Researcher: The target is a BolA-like protein from Betaproteobacteria: MKPTPEALLQRLKQHFPDAHITVQDDSHHHRGHAGAAGGAGHFAVTLVSPVFAGLPTVRRHRLVYDAVADWMPHRIHALSIRAEVPGN

The starting binder is a nanobody, numbered sequentially rather than by an antibody scheme: EVKLVESGGGLVQPGGSLRLSCAASGSGFIILAMGWYRQTPGKQRDLVADITSGGSTDYGDSVKGRFTISRDNTKNTVYLQMNSLKPEDTAVYYCYGLILESTVYWGQGTQVTVSS

This is the structural model for those sequences.
Amino acid sequence: MKPTPEALLQRLKQHFPDAHITVQDDSHHHRGHAGAAGGAGHFAVTLVSPVFAGLPTVRRHRLVYDAVADWMPHRIHALSIRAEVPGN
Amino acid sequence: EVKLVESGGGLVQPGGSLRLSCAASGSGFIILAMGWYRQTPGKQRDLVADITSGGSTDYGDSVKGRFTISRDNTKNTVYLQMNSLKPEDTAVYYCYGLILESTVYWGQGTQVTVSS
């Protein structure tokens, strides 16, 4: 069963309390794959936090998905991540 | 859609070796990085190793010097050579892949058990 967008938001806030976070459930664009097969979701998340300063993209994405790794692959099938630094 | 398939797990004695493989398949994707995490019961998932499309590698502290990650760019496949295995390496090993549109995909996991 995929998490709700609200549950994902709260999990991310626990790990990134100083971040501005948005969560979007993209599973409806993938209904034939995620929704039919097992209920796992595809989410898009944006996090804006100074924690990402000086990190290349792969390291930023690792920080984010470490926070939700226990939900993969059974609850979250794919995660699209935008990880940005404040001040832009 | 990208699909990741792990193979090579199993039971091995302490001091032994295993080689894990993870193949990425699908169409219309470019892989920026691939790697491995492991899950021990009751613990958080830990980075084991990853490798970027440019060949840069990163290793978890507990596996440095014992594990080697490598990549076959022509097959979208990564390999994890695991030497000098210890009981604490027992875990489910998950492959992951980061693709060009900033999406992370995960495999189903393969069990590695290191036991006397």

Where do they meet?

Modeller: On a helical face of the target, including Val58, Arg59, His61, Arg62 and Tyr65, and on the following loop and strand, through Ile81. The binder's CDR3 pairs with that strand, while its framework residues Tyr37, Arg45, Tyr94 and Trp106 cover the helix and loop. All structures and outcomes here are computed predictions, with no binding measured.

Researcher: Binder Val104 rests on target Tyr65 and makes a backbone hydrogen bond with target Leu79, while binder Tyr105 lies against target His77 and Ala78. Will the target be bound less tightly after V104A+Y105L?

Modeller: Yes, less tightly, the predictions say, so the starting design remains the parent. The mutant has no reliable pose. Both side chains shrink, which probably costs packing, but their effects cannot be separated.

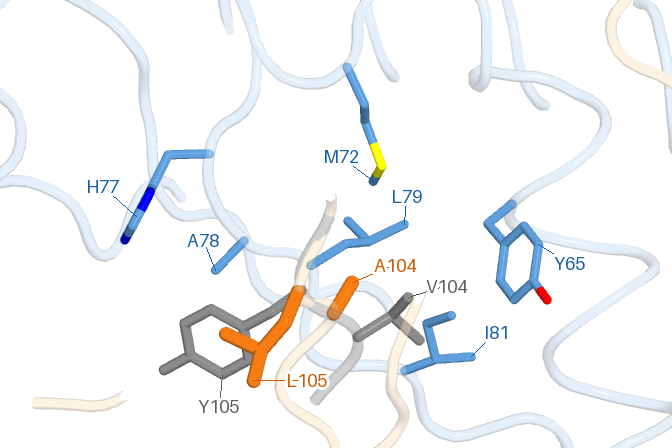
V104A+Y105L is overlaid on the parent's pose near target Tyr65, His77, Ala78 and Leu79, with old side chains gray, new ones orange and target residues blue. Each close-up shows one of several predicted models, with close polar atoms joined by dashes; some don't hold up in repeat predictions, and the text doesn't count them.

Researcher: Binder Asp50, in CDR2, grazes target Arg62, and binder Leu98, in CDR3, contacts target Val58 and His61. What would you expect from D50Q+L98F?

Modeller: Expect weaker binding, likely, so the parent stays. The new contacts are uncertain. Losing a negative charge near the target's arginines could be responsible, as could the bulkier ring.

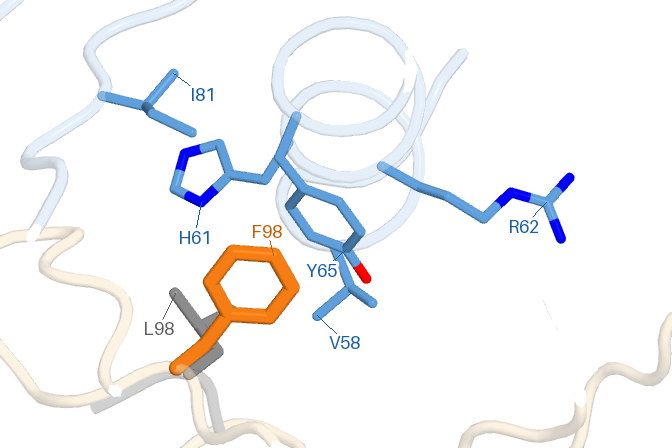
L98F is shown with target Val58, His61 and Tyr65.

Researcher: Binder Asp58, in CDR2, forms a salt bridge with target Arg62, and binder Val104 sits on target Tyr65. Would D58T+V104D mature affinity?

Modeller: No, it erodes predicted affinity and is dropped. No dependable pose emerges. Removing a salt bridge and putting a charge against an aromatic ring are both plausible costs.

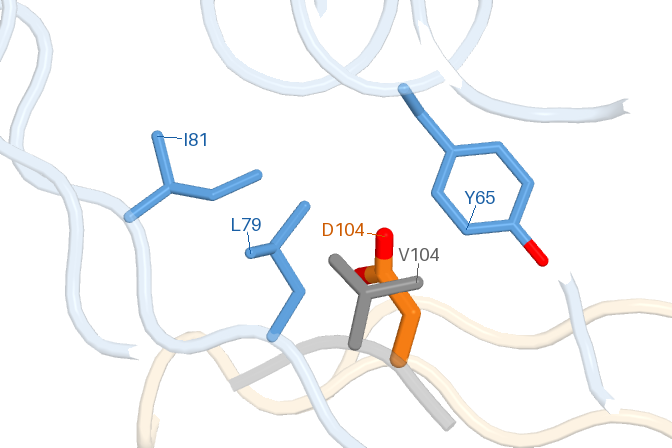
V104D is shown with target Tyr65, Leu79 and Ile81.

Researcher: Binder Thr103, in CDR3, hydrogen-bonds to target Ser80. If T103H were made, would binding suffer?

Modeller: Yes, modelled binding suffers, and threonine stays. The mutant cannot be placed with confidence, but the larger histidine may fit poorly where a small hydroxyl side chain meets the target strand.

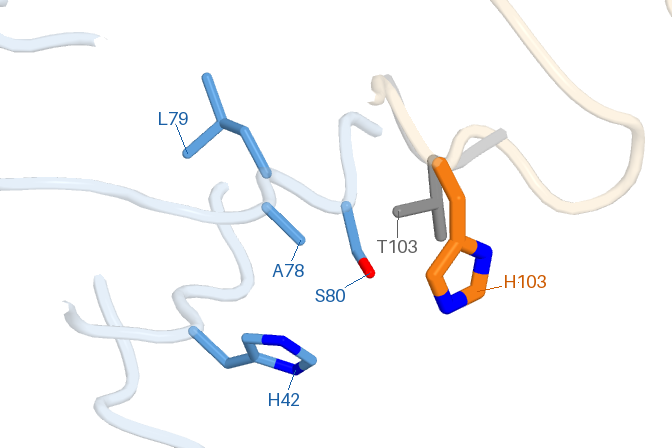
T103H appears beside target His42, Ala78 and Ser80.

Researcher: Binder Tyr96, in CDR3, both leans on and hydrogen-bonds to target Tyr65, while binder Asp50 is just within reach of target Arg62. Will the target be bound less tightly after D50N+Y96G?

Modeller: Yes, a looser hold is predicted, and neither mutation is kept. The pose is unresolved. Glycine removes the whole side chain facing target Tyr65 and asparagine removes a charge, so either may contribute.

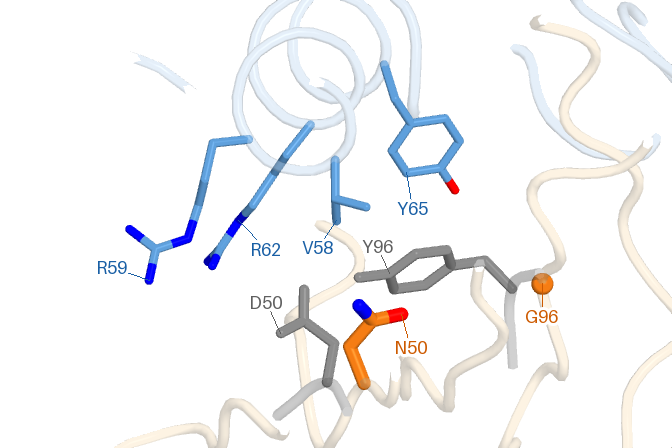
D50N+Y96G is shown with target Arg59, Arg62 and Tyr65.

Researcher: What would you expect from D50S alone, at that marginal contact with target Arg62?

Modeller: Expect weaker binding, so aspartate stays. There is no trustworthy pose, but this single mutation suggests that binder Asp50 matters more than its light contact implies. A short, neutral serine may offer the nearby target arginines too little.

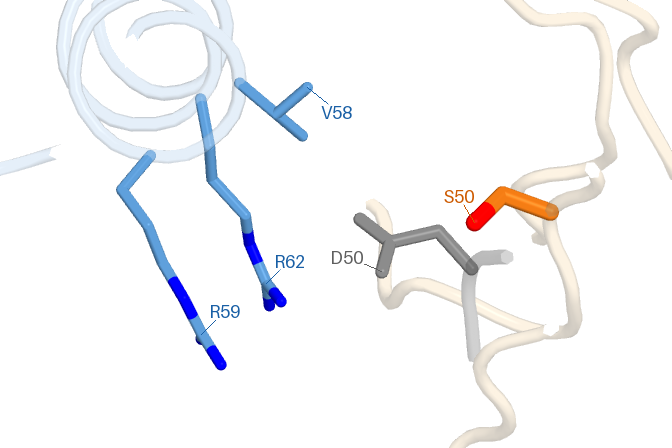
D50S appears near target Val58, Arg59 and Arg62.

Researcher: D50E lengthens that same side chain beside target Arg62. Would it count as affinity-maturing?

Modeller: No, predicted affinity stays about flat, and the parent is retained. Binder Glu50 forms a salt bridge with target Arg59. Keeping the charge probably preserves attraction to this basic patch, with no evident gain from the extra reach.

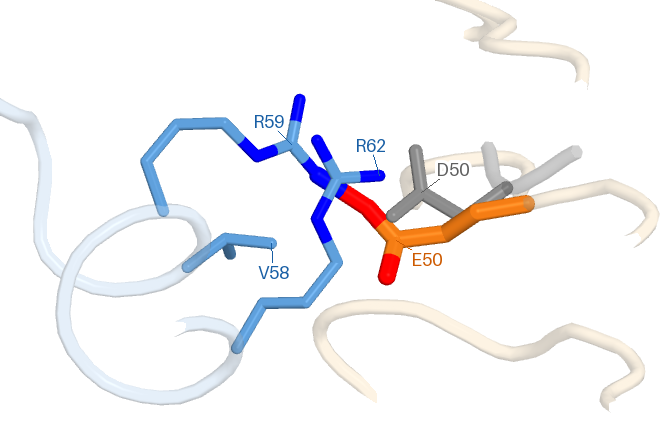
D50E is shown with target Val58, Arg59 and Arg62.

Researcher: Binder Leu98 lies against target Val58 and His61. If L98Y were made, would binding suffer?

Modeller: No, it is predicted to hold roughly steady, and the parent stays. The pose is uncertain, so contacts cannot explain the result, but a large ring here is apparently not harmful in itself.

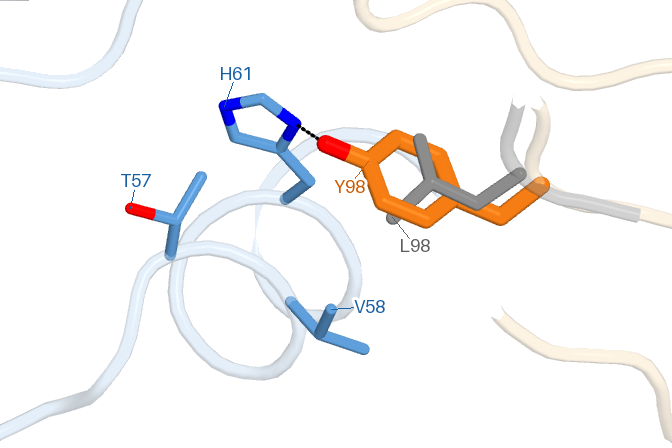
L98Y appears beside target Thr57, Val58 and His61.

Researcher: Binder Thr52, in CDR2, brushes target Val58, and binder Thr103 hydrogen-bonds to target Ser80. Will the target be bound less tightly after T52K+T103N?

Modeller: Yes, less tightly in the prediction, so both threonines remain. No clear arrangement emerges. Lysine may be repelled by the target's arginines, or asparagine may suit the strand less well than threonine.

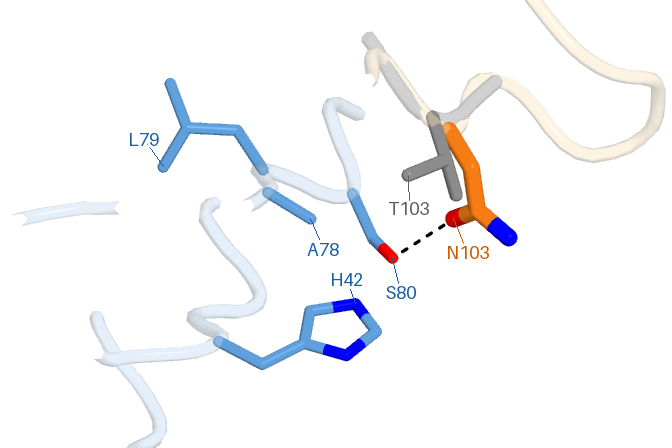
T103N is shown with target His42, Ala78 and Ser80.

Researcher: Binder Tyr96 offers target Tyr65 its ring and a hydrogen bond, and binder Ser102, in CDR3, pairs backbone to backbone with target Ile81. What would you expect from Y96F+S102Q?

Modeller: Expect roughly unchanged binding, so the parent stands. Binder Phe96 still rests on target Tyr65, suggesting that the hydroxyl is dispensable. Binder Gln102 keeps the backbone bond and also touches target His61. Elsewhere, binder Thr103 gains packing against target Ser80, while binder Glu1 loses a hydrogen bond to target His77.

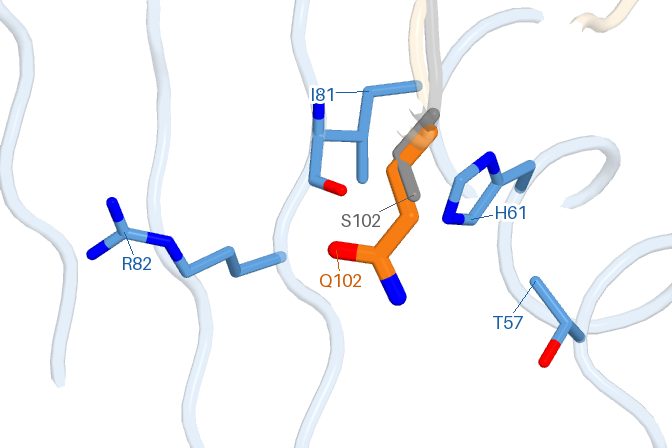
S102Q appears near target His61 and Ile81.

Researcher: Binder Ala33, in CDR1, sits against target Val58, and binder Asp50 skims target Arg62. Would A33R+D50N mature affinity?

Modeller: No, computed affinity erodes, and the mutant is set aside. Its placement is unreliable. Both mutations make the binder more positive opposite a basic helix, and arginine may also crowd target Val58.

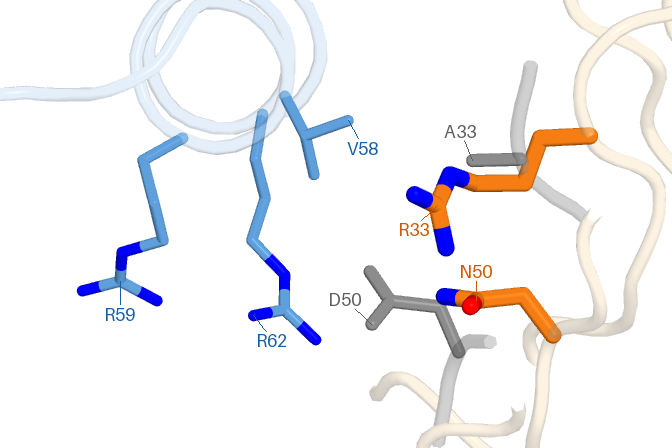
A33R+D50N is shown with target Val58, Arg59 and Arg62.

Researcher: L98D puts a carboxylate where the binder's leucine contacts target Val58 and His61. Would binding suffer?

Modeller: No, predicted binding actually improves, and this mutant becomes the parent. Binder Asp98 gives up target Val58 but stays against target His61 and now hydrogen-bonds to it. Binder Thr103 also settles against target Ser80. A short hydrogen-bond acceptor probably suits the histidine better than leucine does.

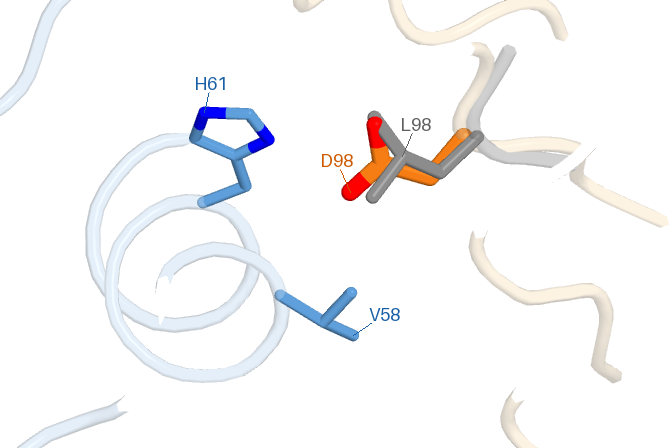
L98D appears beside target Val58 and His61.

Researcher: In this parent, binder Tyr96 still packs against and hydrogen-bonds to target Tyr65, and binder Ser102 pairs with the backbone of target Ile81. Will the target be bound less tightly after Y96L+S102G?

Modeller: No, more tightly, by prediction, and both mutations join L98D in the parent. Binder Leu96 keeps the packing on target Tyr65 without the hydrogen bond, and binder Gly102 keeps the backbone pairing. Binder Leu47 loses contact with target Arg62. Leucine may fit better, or glycine may let the loop relax, but the contacts do not explain the gain.

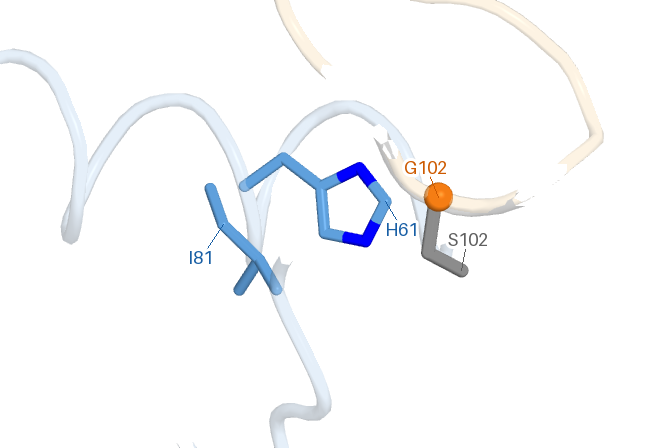
S102G is shown with target His61 and Ile81.

Researcher: Binder Val104 still meets target Tyr65 with its side chain and target Leu79 with its backbone. What would you expect from V104S?

Modeller: Expect much weaker binding, so the parent is unchanged. No convincing pose remains. Serine could make the same backbone bond, so the loss points to a need for nonpolar bulk here, consistent with the mutants carrying alanine or aspartate.

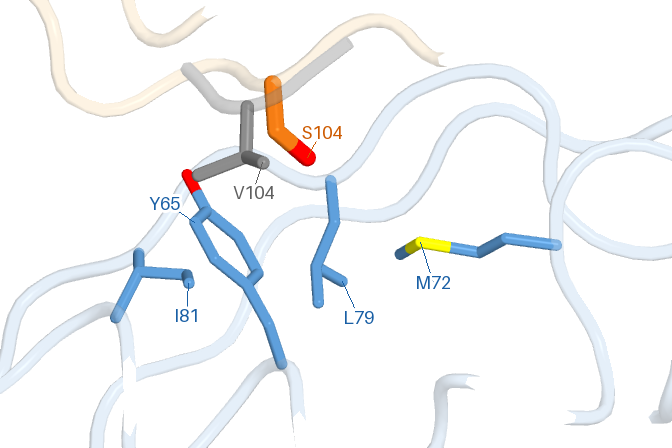
V104S appears among target Tyr65, Met72, Leu79 and Ile81.

Researcher: Binder Asp50 now forms salt bridges with target Arg59 and Arg62, while binder Ser56, also in CDR2, lightly touches target Arg59. Would D50Y+S56D be affinity-maturing?

Modeller: No, modelled affinity stays about level, and neither mutation is carried forward. Binder Tyr50 lies against target Arg62, and binder Asp56 finds no lasting partner. Binder Glu1 gains a hydrogen bond to target His30 and binder Trp106 a backbone bond with target His77, while binder Ala33 leaves target Val58. The new contacts, or the relocated negative charge, may offset the lost salt bridges.

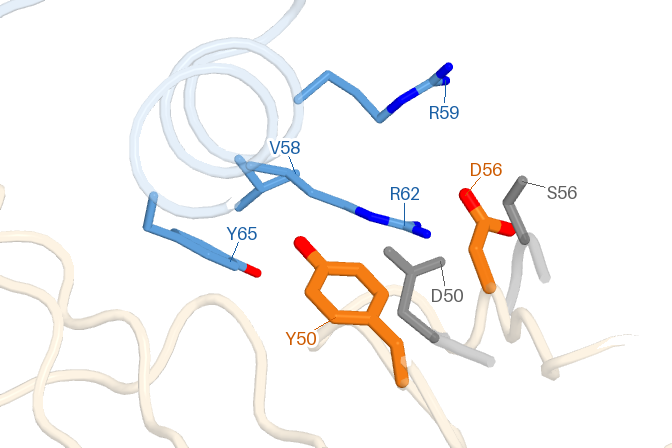
D50Y+S56D is shown with target Val58, Arg59 and Arg62.

Researcher: Binder Leu100, in CDR3, has no consistent target contact, while binder Val104 engages target Tyr65 and Leu79. If L100N+V104I were made, would binding suffer?

Modeller: No, predicted binding improves greatly, and this becomes the parent. Binder Ile104 keeps both contacts and also reaches target Ile81, although binder Thr103 loses its packing against target Ser80. Binder Asn100 makes no steady contact either. Isoleucine's extra carbon plausibly fills a hydrophobic gap, but neither mutation is seen alone, so the gain belongs to the pair.

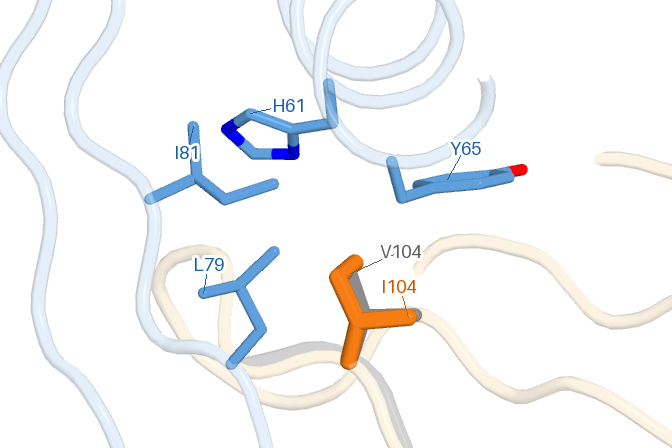
V104I appears among target His61, Tyr65, Leu79 and Ile81.

Researcher: Binder Leu96 and Ile104 both rest on target Tyr65, and the isoleucine also meets target Ile81 and the backbone of target Leu79. Will the target be bound less tightly after L96V+I104L?

Modeller: Yes, far less tightly in the prediction, so the parent stays. Binder Leu104 keeps the same partners, but binder Val96 no longer holds target Tyr65, and binder Leu32 loses its contact with target Val58. Valine is probably too short, though the altered branching at binder position 104 may also matter.

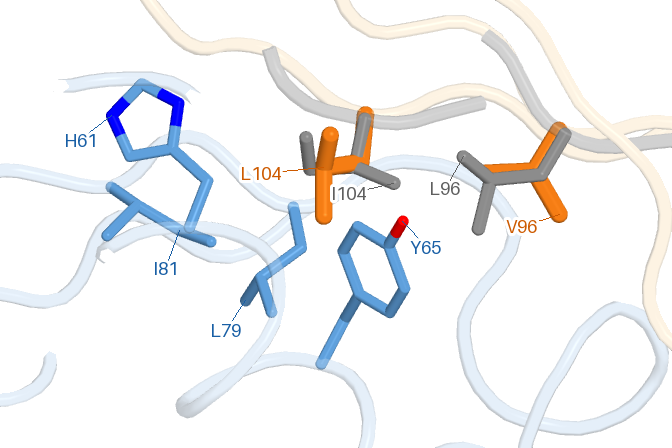
L96V+I104L is shown with target Tyr65, Leu79 and Ile81.

Researcher: Which design is best overall?

Modeller: The one carrying Y96L+L98D+L100N+S102G+V104I, which has a confidently modelled interface and is predicted to bind far better than the start: EVKLVESGGGLVQPGGSLRLSCAASGSGFIILAMGWYRQTPGKQRDLVADITSGGSTDYGDSVKGRFTISRDNTKNTVYLQMNSLKPEDTAVYYCLGDINEGTIYWGQGTQVTVSS

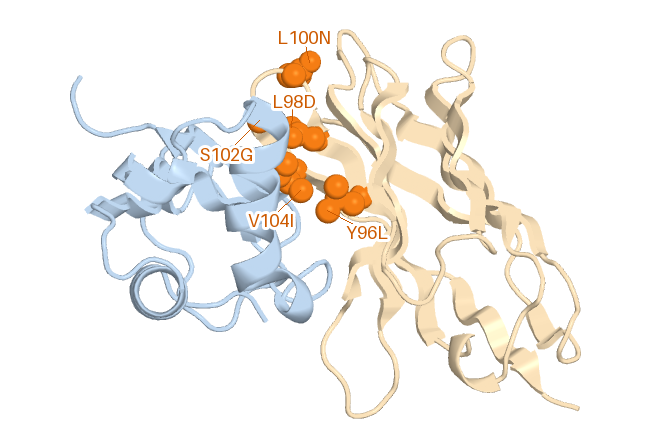
The final complex is shown with the target pale blue, the binder pale orange and side chains that differ from the start as orange spheres.

Researcher: What does this target want from a binder?

Modeller: The predictions favor nonpolar side chains long enough to reach target Tyr65 and Ile81, with binder Leu96 and Ile104 the best combination seen. They favor a short acceptor, binder Asp98, at target His61. Along the strand, binder Gly102 and Ile104 pair with the backbone of target Ile81 and Leu79, and binder Thr103 hydrogen-bonds to target Ser80.

Binder Asp50 and Asp58 complement the basic patch of target Arg59 and Arg62, although D50E or D50Y+S56D is tolerated. Binder Leu32 covers target Val58, and the unchanged framework residues Tyr37, Arg45, Tyr94 and Trp106 hold the target stretch from Tyr65 to Pro73.

The predictions disfavor small or polar residues at binder position 104, replacing binder Thr103, and making the surface opposite the target's arginines less negative. They also argue against side chains shorter than leucine at binder position 96, though that evidence comes only from paired mutations.